# Shaping an antibody interface against a Bacillaceae cytosolic protein

Target, a cytosolic protein from Bacillaceae or possibly one domain of it: MKIVDEIYAMYRNVLRGDEEDILALVMGLFLDHSREDLLAMIQGLSKEELLQMVTLYTYQLLRLKLSREGMGDPPDKDEQALRRFH

Starting antibody Fv: VH: EVQLVQSGAEVKKPGESLKISCQAFGYTFTLRLIEWIRQMPGQGLEWIGLILPWGSNANYNENFKGQATLSADKSSSTAYLQWSSLKASDTAMYFCARPRGSAGPGILLAYWGQGTMVTVSS VL: DVVMTQTPLSLPVTPGEPASISCTSGQSLVDSFGYTLLHWYLQKPGQSPKLLIYKVSNRASGVPDRFSGSGSGTDFTLKISRVEAEDVGVYFCSQGLQLPLTFGQGTKLEIK

Computed backbone of the complex, before any changes:
């Protein structure tokens, strides 16, 4: 995926391989994007990539829901940080 | 109303060190890169480096490695530029800036501090 | 490093007349989405730079429509259809695609 290669090329020196650093960078890169900008970014994705994106997003939200209902393991720290910005 | 407020002008002698601040308002400080740019009198703009305040990870222009140090204090939402062993040629206006998102990982400097004038005279 | 070259470096203009500034990059500024990361900043006297035009042709908030940007590949142009006194300052082109960020030398626009 070309955007990942571009992020790596540009920002690898600010990444320590820590999951929190990776999440913080990615969230920061996208926070100001309008809905139209975000739609433009995903418009070029294949059906397979879109399916993966929707599935992962839905899975993470369901895990959070189940945790709040007392029915599963709590989301890890990185997942909770991501939810705080939604 | 994103705002970056920098510390005041400084007059230094060669060999002294510098620490200037950039305090951020109106957004989540820890999740946005802070860029540092300098402008020598009557000249253009030079990128010094950037920092991600979350983990205080920095990347530097090769021209300034070993001299410039970037840091951040999350509790005060303040980024710092430190400059060791100043020379007269380091006389410049120093700016902090924060990027705005631009369809991908590219950098668009939408928000700038007011600048800090640093004069180094022998 | 991506070299950014501006011409002219000095641009005296009669009020009400058009102005044009050229910027050339040493390499393509196109990202994976097909956007070109060429931006223009204006530094008015005594002020910090402010974003004027981004991604070649998009005006920043509050920028009058007499400002327009164009170009493709490595060659870009900023135009002012009718220069006003408030337009004086130094205009910088910049690339945002690669680190280090790089800027053109600046074009000083002033009123004749």
């Amino acid at each position: 995926m070309k955007i990942v290669d571009e992020i790596y090329a540009m920002y690898r020196n600010v990444l320590r391989g820590d999951e929190e650093d990776i999440l913080a960078l990615v969230m920061g890169l996208f926070l100001d994007h309008s809905r139209e900008d975000l739609l433009a970014m995903i418009q070029g994705l294949s059906k397979e990539e879109l399916l993966q994106m929707v599935t992962l997003y839905t899975y993470q939200l369901l895990r959070l829901k189940l945790s709040r209902e007392g029915m599963g393991d709590p989301p890890d720290k990185d997942e909770q940080a991501l939810r705080r910005f939604h | 109303e994103v705002q970056l407020v920098q510390s005041g002008a400084e007059v230094k002698k060669p060999g002294e060190s510098l620490k200037i601040s950039c305090q951020a308002f109106g957004y989540t400080f820890t999740l946005r890169l802070i860029e540092w740019i300098r402008q020598m009198p009557g000249q253009g703009l030079e990128w010094i480096g950037l920092i991600l305040p979350w983990g205080s990870n920095a990347n530097y222009n090769e021209n300034f490695k070993g001299q410039a140090t970037l840091s951040a204090d999350k509790s005060s939402s303040t980024a710092y530029l430190q400059w060791s062993s100043l020379k007269a040629s380091d006389t410049a206006m120093y700016f902090c800036a924060r990027p705005r998102g631009s369809a991908g990982p590219g950098i668009l400097l939408a928000y700038w501090g007011q600048g800090t004038m640093v004069t180094v005279s022998s | 490093d991506v070299v950014m070259t501006q011409t002219p470096l000095s641009l005296p203009v009669t009020p009400g007349e058009p102005a044009s500034i050229s910027c050339t990059s040493g390499q393509s500024l196109v990202d994976s989405f097909g956007y070109t990361l060429l931006h223009w900043y204006l530094q008015k006297p005594g002020q910090s730079p402010k974003l004027l035009i981004y991604k070649v042709s998009n005006r920043a908030s509050g920028v009058p429509d007499r400002f327009s940007g164009s170009g493709s590949g490595t060659d870009f142009t900023l135009k002012i259809s009718r220069v006003e006194a408030e337009d004086v300052g130094v205009y910088f082109c910049s690339q945002g695609l690669q680190l280090p960020l790089t800027f053109g030398q600046g074009t000083k626009l002033e009123i004749k």

The site was largely helical. It combined hydrophobic target residues (I3, I7, M10, Y11, A24, L25, L31, M41) with acidic ones (E6, E20, D21, D37), while target loops supplied N13, V14, R16, D32 and H33. All three heavy CDRs met it, along with light CDR1 and CDR3.

Antibody residues are labelled heavy or light, and numbering is sequential along each chain. Every structure and binding effect here was computed rather than measured, and may be mistaken. Each step was compared with the current lead, initially the starting design.

## 1. Heavy R100K

Heavy R100K, in CDR3, left the ranking about level. Lysine lay against target D32 as arginine had, suggesting that either long, positive side chain suited this acidic neighbor. The replacement was not kept.

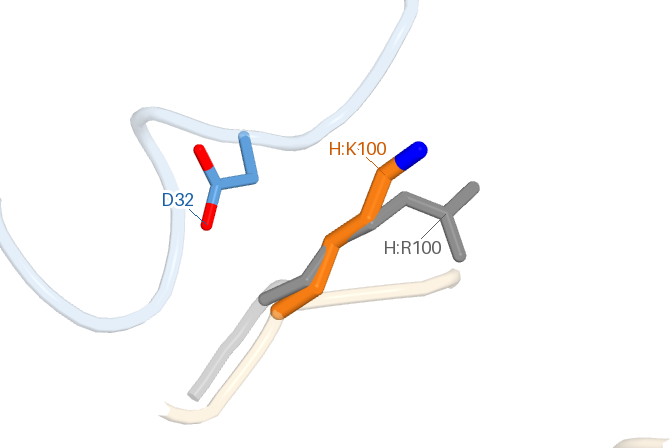
Heavy R100K beside target D32, with the old side chain gray, the new one orange and target residues blue. Dashes in these pictures mark polar contacts in a single prediction; a bond that most other predictions lack is treated as absent in the text.

## 2. Heavy R98K

With heavy R98K, also in CDR3, the modelled interface neither improved nor deteriorated. Lysine preserved the salt bridge to target D32, so charge probably mattered more than arginine's shape. Nearby contacts shifted, and the lead stayed unchanged.

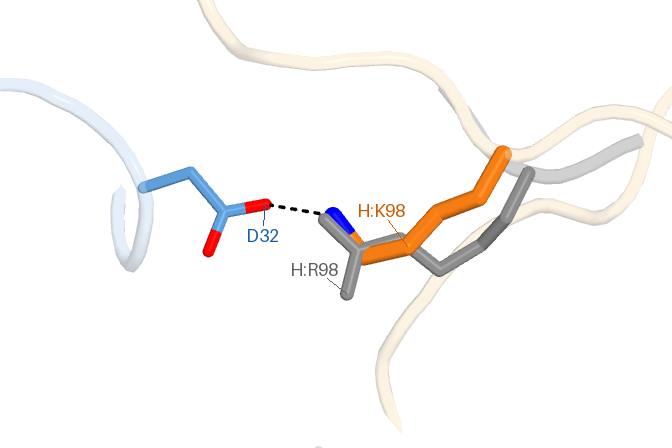
Heavy R98K with target D32.

## 3. Heavy L33W/light G96L

Heavy L33W/light G96L ranked far worse. Heavy L33 in CDR1 had rested against target Y11, while light G96 in CDR3 only grazed target M10. The variant could not be placed reliably on the target. Added bulk may have crowded the interface, but either replacement could have been responsible.

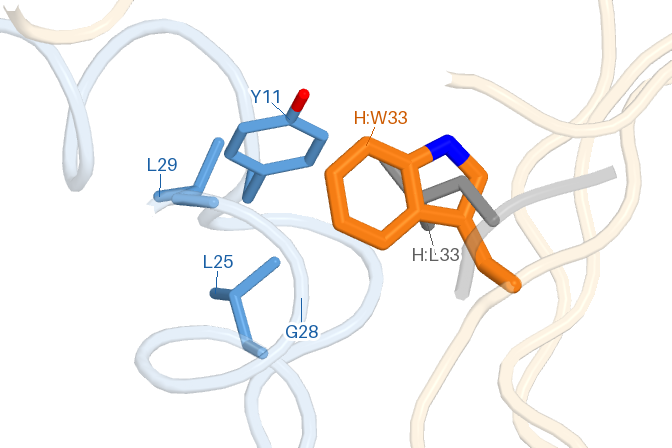
Heavy L33W with target Y11, L25, G28 and L29.

## 4. Light F33L

Light F33L, in CDR1, scored about the same as the current lead. Phenylalanine had reached target I3 and M41, whereas leucine retained only M41. A smaller hydrophobic group apparently sufficed, but offered no reason to switch.

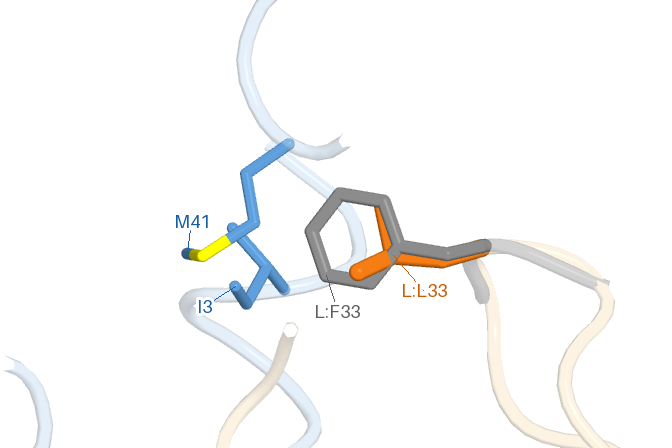
Light F33L with target I3 and M41.

## 5. Heavy A58T

Heavy A58T, in CDR2, was computed to be roughly neutral and was set aside. Both side chains merely brushed target N13 and V14. Elsewhere, heavy L52 gained contact with target A24 and heavy A103 with target D37, while heavy N57 lost target R16.

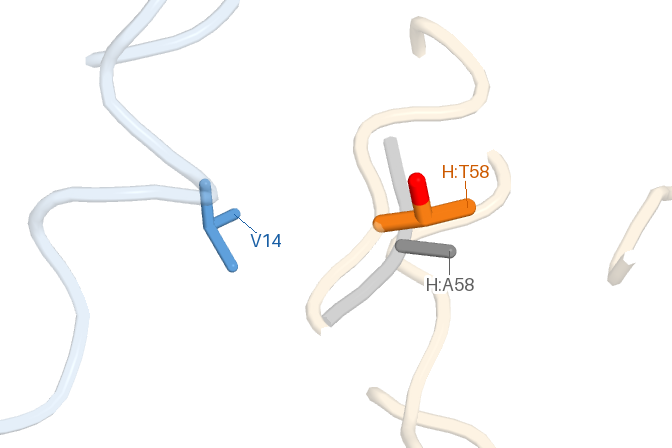
Heavy A58T near target V14.

## 6. Heavy L52I/P105E

The pair heavy L52I/P105E scored below the current lead. Heavy L52 in CDR2 had touched target L25. Heavy P105 in CDR3 had nestled against target I3, E6 and I7, with its backbone hydrogen-bonded to target Y11. The variant's binding position was uncertain. Glutamate may have been ill suited to a greasy patch beside another acid, though this step could not separate the replacements.

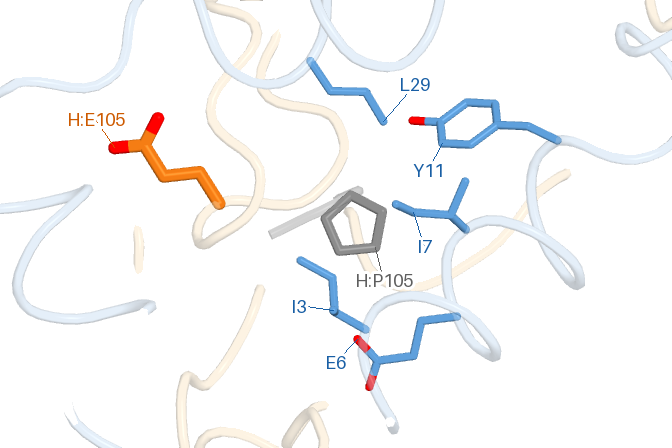
Heavy P105E, overlaid on the earlier design's pose, with target I3, E6, I7, Y11 and L29.

## 7. Heavy L33G/G104K

Heavy L33G/G104K was computed to be strongly unfavorable. It removed the leucine that met target Y11 and put a long, charged side chain where CDR3 skimmed target I3, H33 and M41. No dependable arrangement emerged. Lost hydrophobic contact and crowding were both plausible causes.

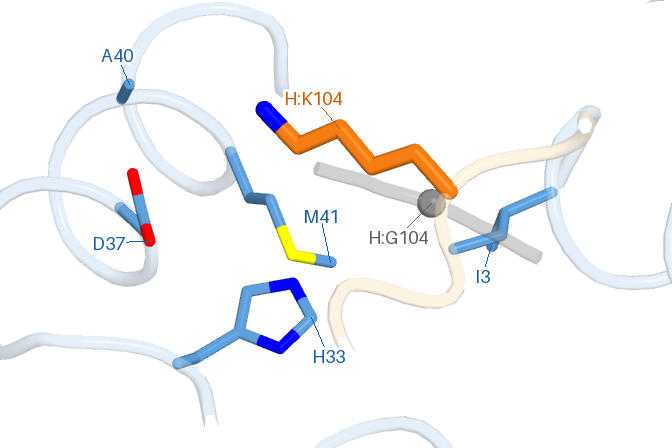
Heavy G104K with target I3, H33, D37, A40 and M41.

## 8. Heavy S56A

Heavy S56A, in CDR2, made little difference to the ranking. Serine had been marginally in touch with target R16, and alanine made no consistent contact, so the hydroxyl seemed dispensable. The starting design remained the lead.

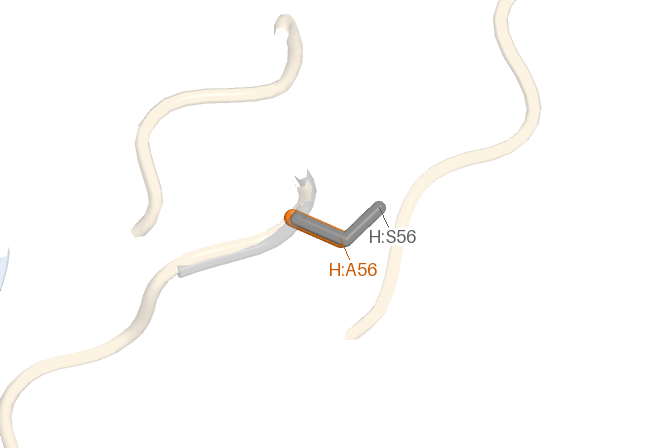
Heavy S56A, with no target residue close enough to draw.

## 9. Heavy R32Y

With heavy R32Y, in CDR1, the modelled interface improved. Arginine had contacted target G28 and L31 and formed a salt bridge with target D32. Tyrosine lay against target L31 and D32 and hydrogen-bonded to the latter. Its ring and hydroxyl plausibly suited this mixed surface, where heavy R98 already offered a positive charge.

In addition, heavy L33 reached target L25, heavy L52 reached target D21, and the heavy G55 backbone hydrogen-bonded to that aspartate. This variant became the current lead.

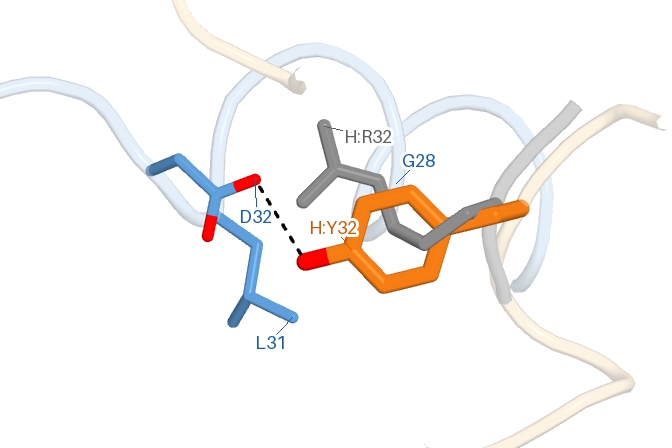
Heavy R32Y with target G28, L31 and D32.

## 10. Heavy W54L/P105A

Heavy W54L/P105A ranked better and took over as the current lead. In CDR2, tryptophan had covered target E20, D21 and A24, while leucine kept only E20. In CDR3, alanine touched target E6 and I7 where proline had touched I3 and E6, and the backbone hydrogen bond to target Y11 survived. Smaller side chains may have let the loops settle, but the contacts did not establish why, or which replacement helped.

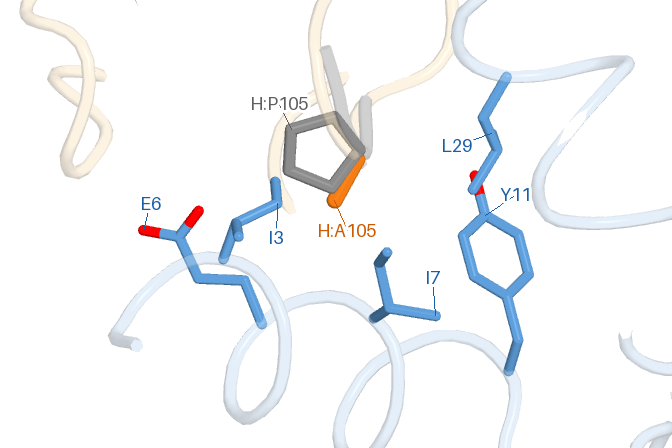
Heavy P105A with target I3, E6, I7, Y11 and L29.

## 11. Heavy S102N/G104A

Under heavy S102N/G104A, both in CDR3, the modelled interface deteriorated sharply. Serine had rested against target D32, whereas asparagine hydrogen-bonded to target H33 and D37 and, backbone to backbone, to target L29. However, alanine lost the backbone hydrogen bond that heavy G104 made to target H33 in the lead. Heavy G101 and light Y35 also lost their hold on that histidine. The new bonds apparently could not compensate, and the pair was dropped.

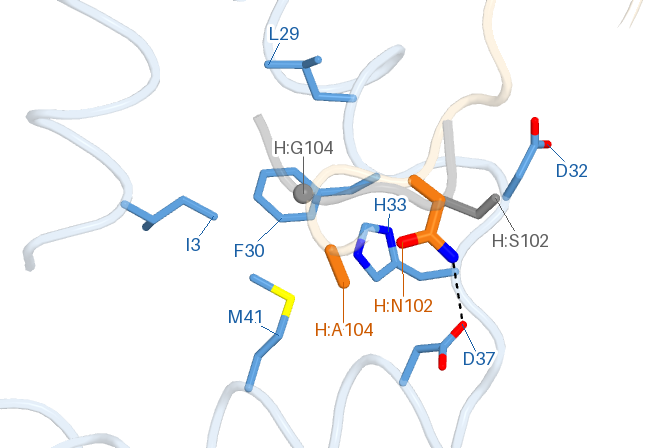
Heavy S102N/G104A with target I3, L29, F30, D32, H33, D37 and M41.

## 12. Heavy N59F

Heavy N59F, in CDR2, scored far below the current lead. Phenylalanine still touched target N13 but could not reproduce asparagine's hydrogen bond. Despite new contacts elsewhere, heavy L52 lost target L25, and heavy G101 lost its backbone pairing with target D32 and H33. The ring may have disturbed the wider fit.

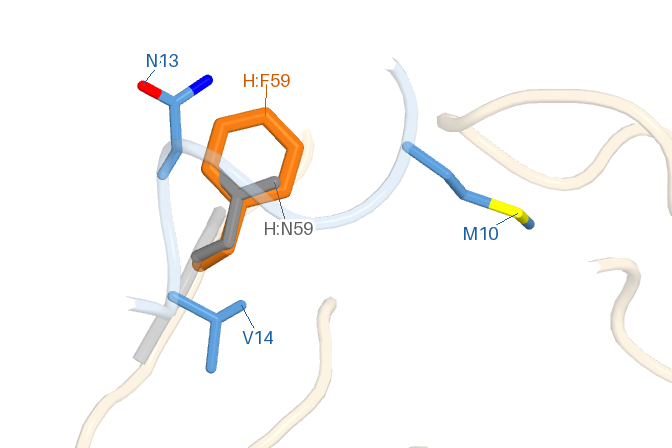
Heavy N59F with target M10, N13 and V14.

## 13. Heavy L31Q

The ranking hardly moved with heavy L31Q, in CDR1. Leucine had sat against target A24 and M27, which glutamine only brushed, along with target G28 and L31. That hydrophobic contact seemed to contribute little, and the lead was retained.

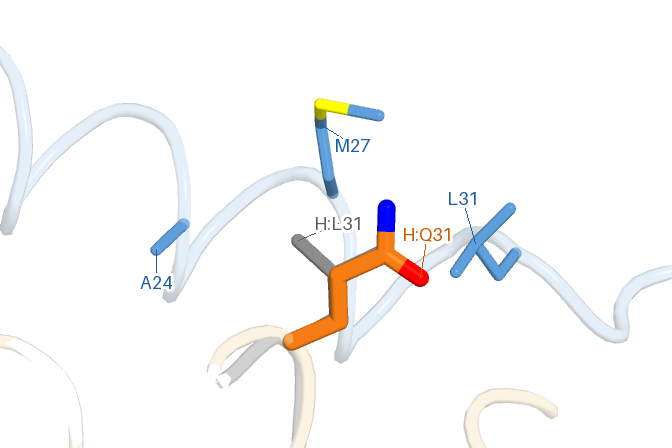
Heavy L31Q with target A24, M27 and L31.

## 14. Heavy R100K/I107L

Heavy R100K/I107L, both in CDR3, ranked much worse. Lysine still met target D32, and leucine still met target M10 and Y11, yet heavy G104 and light Y35 lost their interactions with target H33. Since heavy R100K alone had been neutral, altered branching at heavy 107 was the likelier cause, although that earlier comparison used the starting design.

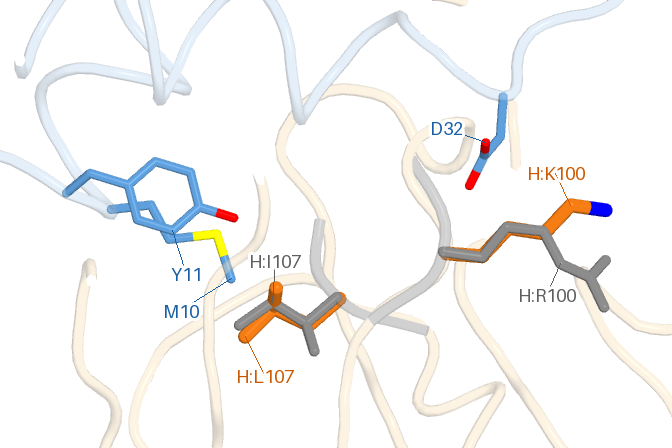
Heavy R100K/I107L with target M10, Y11 and D32.

## 15. Heavy L52I

Heavy L52I, this time alone, was computed to be highly unfavorable. Isoleucine kept target D21 but exchanged target L25 for V14. Although other contacts formed, heavy N59 lost target N13, and heavy G101 lost its backbone pairing with target D32. Branching nearer the backbone probably shifted CDR2, and may also have contributed in step 6.

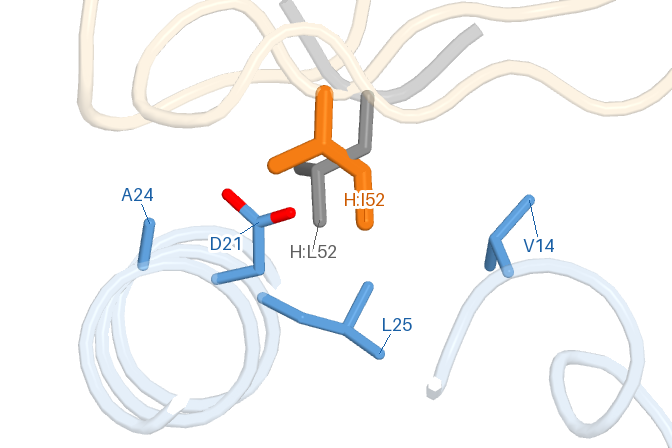
Heavy L52I with target V14, D21, A24 and L25.

## What the predictions favor

The best design carried heavy R32Y/W54L/P105A. It ranked far better than the start, with moderate confidence in its predicted interface.

Final Fv: VH: EVQLVQSGAEVKKPGESLKISCQAFGYTFTLYLIEWIRQMPGQGLEWIGLILPLGSNANYNENFKGQATLSADKSSSTAYLQWSSLKASDTAMYFCARPRGSAGAGILLAYWGQGTMVTVSS VL: DVVMTQTPLSLPVTPGEPASISCTSGQSLVDSFGYTLLHWYLQKPGQSPKLLIYKVSNRASGVPDRFSGSGSGTDFTLKISRVEAEDVGVYFCSQGLQLPLTFGQGTKLEIK

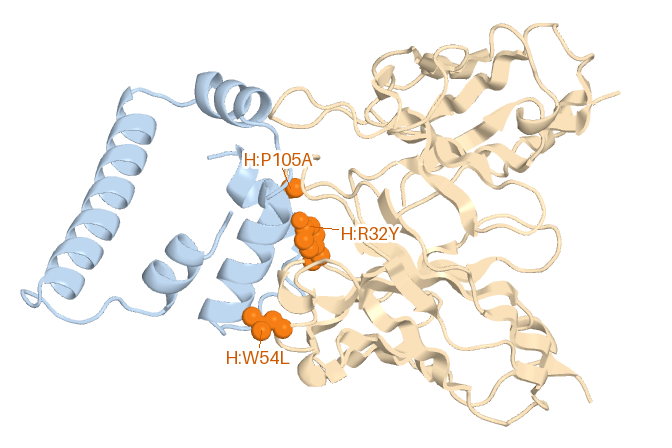
The whole final complex, with the target pale blue, the antibody pale orange and side chains that differ from the start as orange spheres.

Around target D32, the predictions favored tyrosine at heavy 32 and accepted arginine or lysine individually at heavy 98 and 100. Target H33 was held by the backbones of heavy G101 and G104 and by light Y35, an arrangement disrupted in several poorly ranked variants.

The hydrophobic surface favored particular shapes: leucine at heavy 33 and 52 against target Y11 and L25, and probably isoleucine at heavy 107 against target M10 and Y11. Leucine at heavy 54 and alanine at heavy 105 were favored together. Polar anchors included heavy N59 with target N13 and light S32 with target E6, though the latter was never varied. Heavy 31, 56 and 58 and light 33 tolerated the replacements tried.

The models argued most directly against phenylalanine at heavy 59 and isoleucine at heavy 52. Paired replacements also cautioned against resizing heavy 33, adding a side chain at heavy 104, or placing an acid at heavy 105.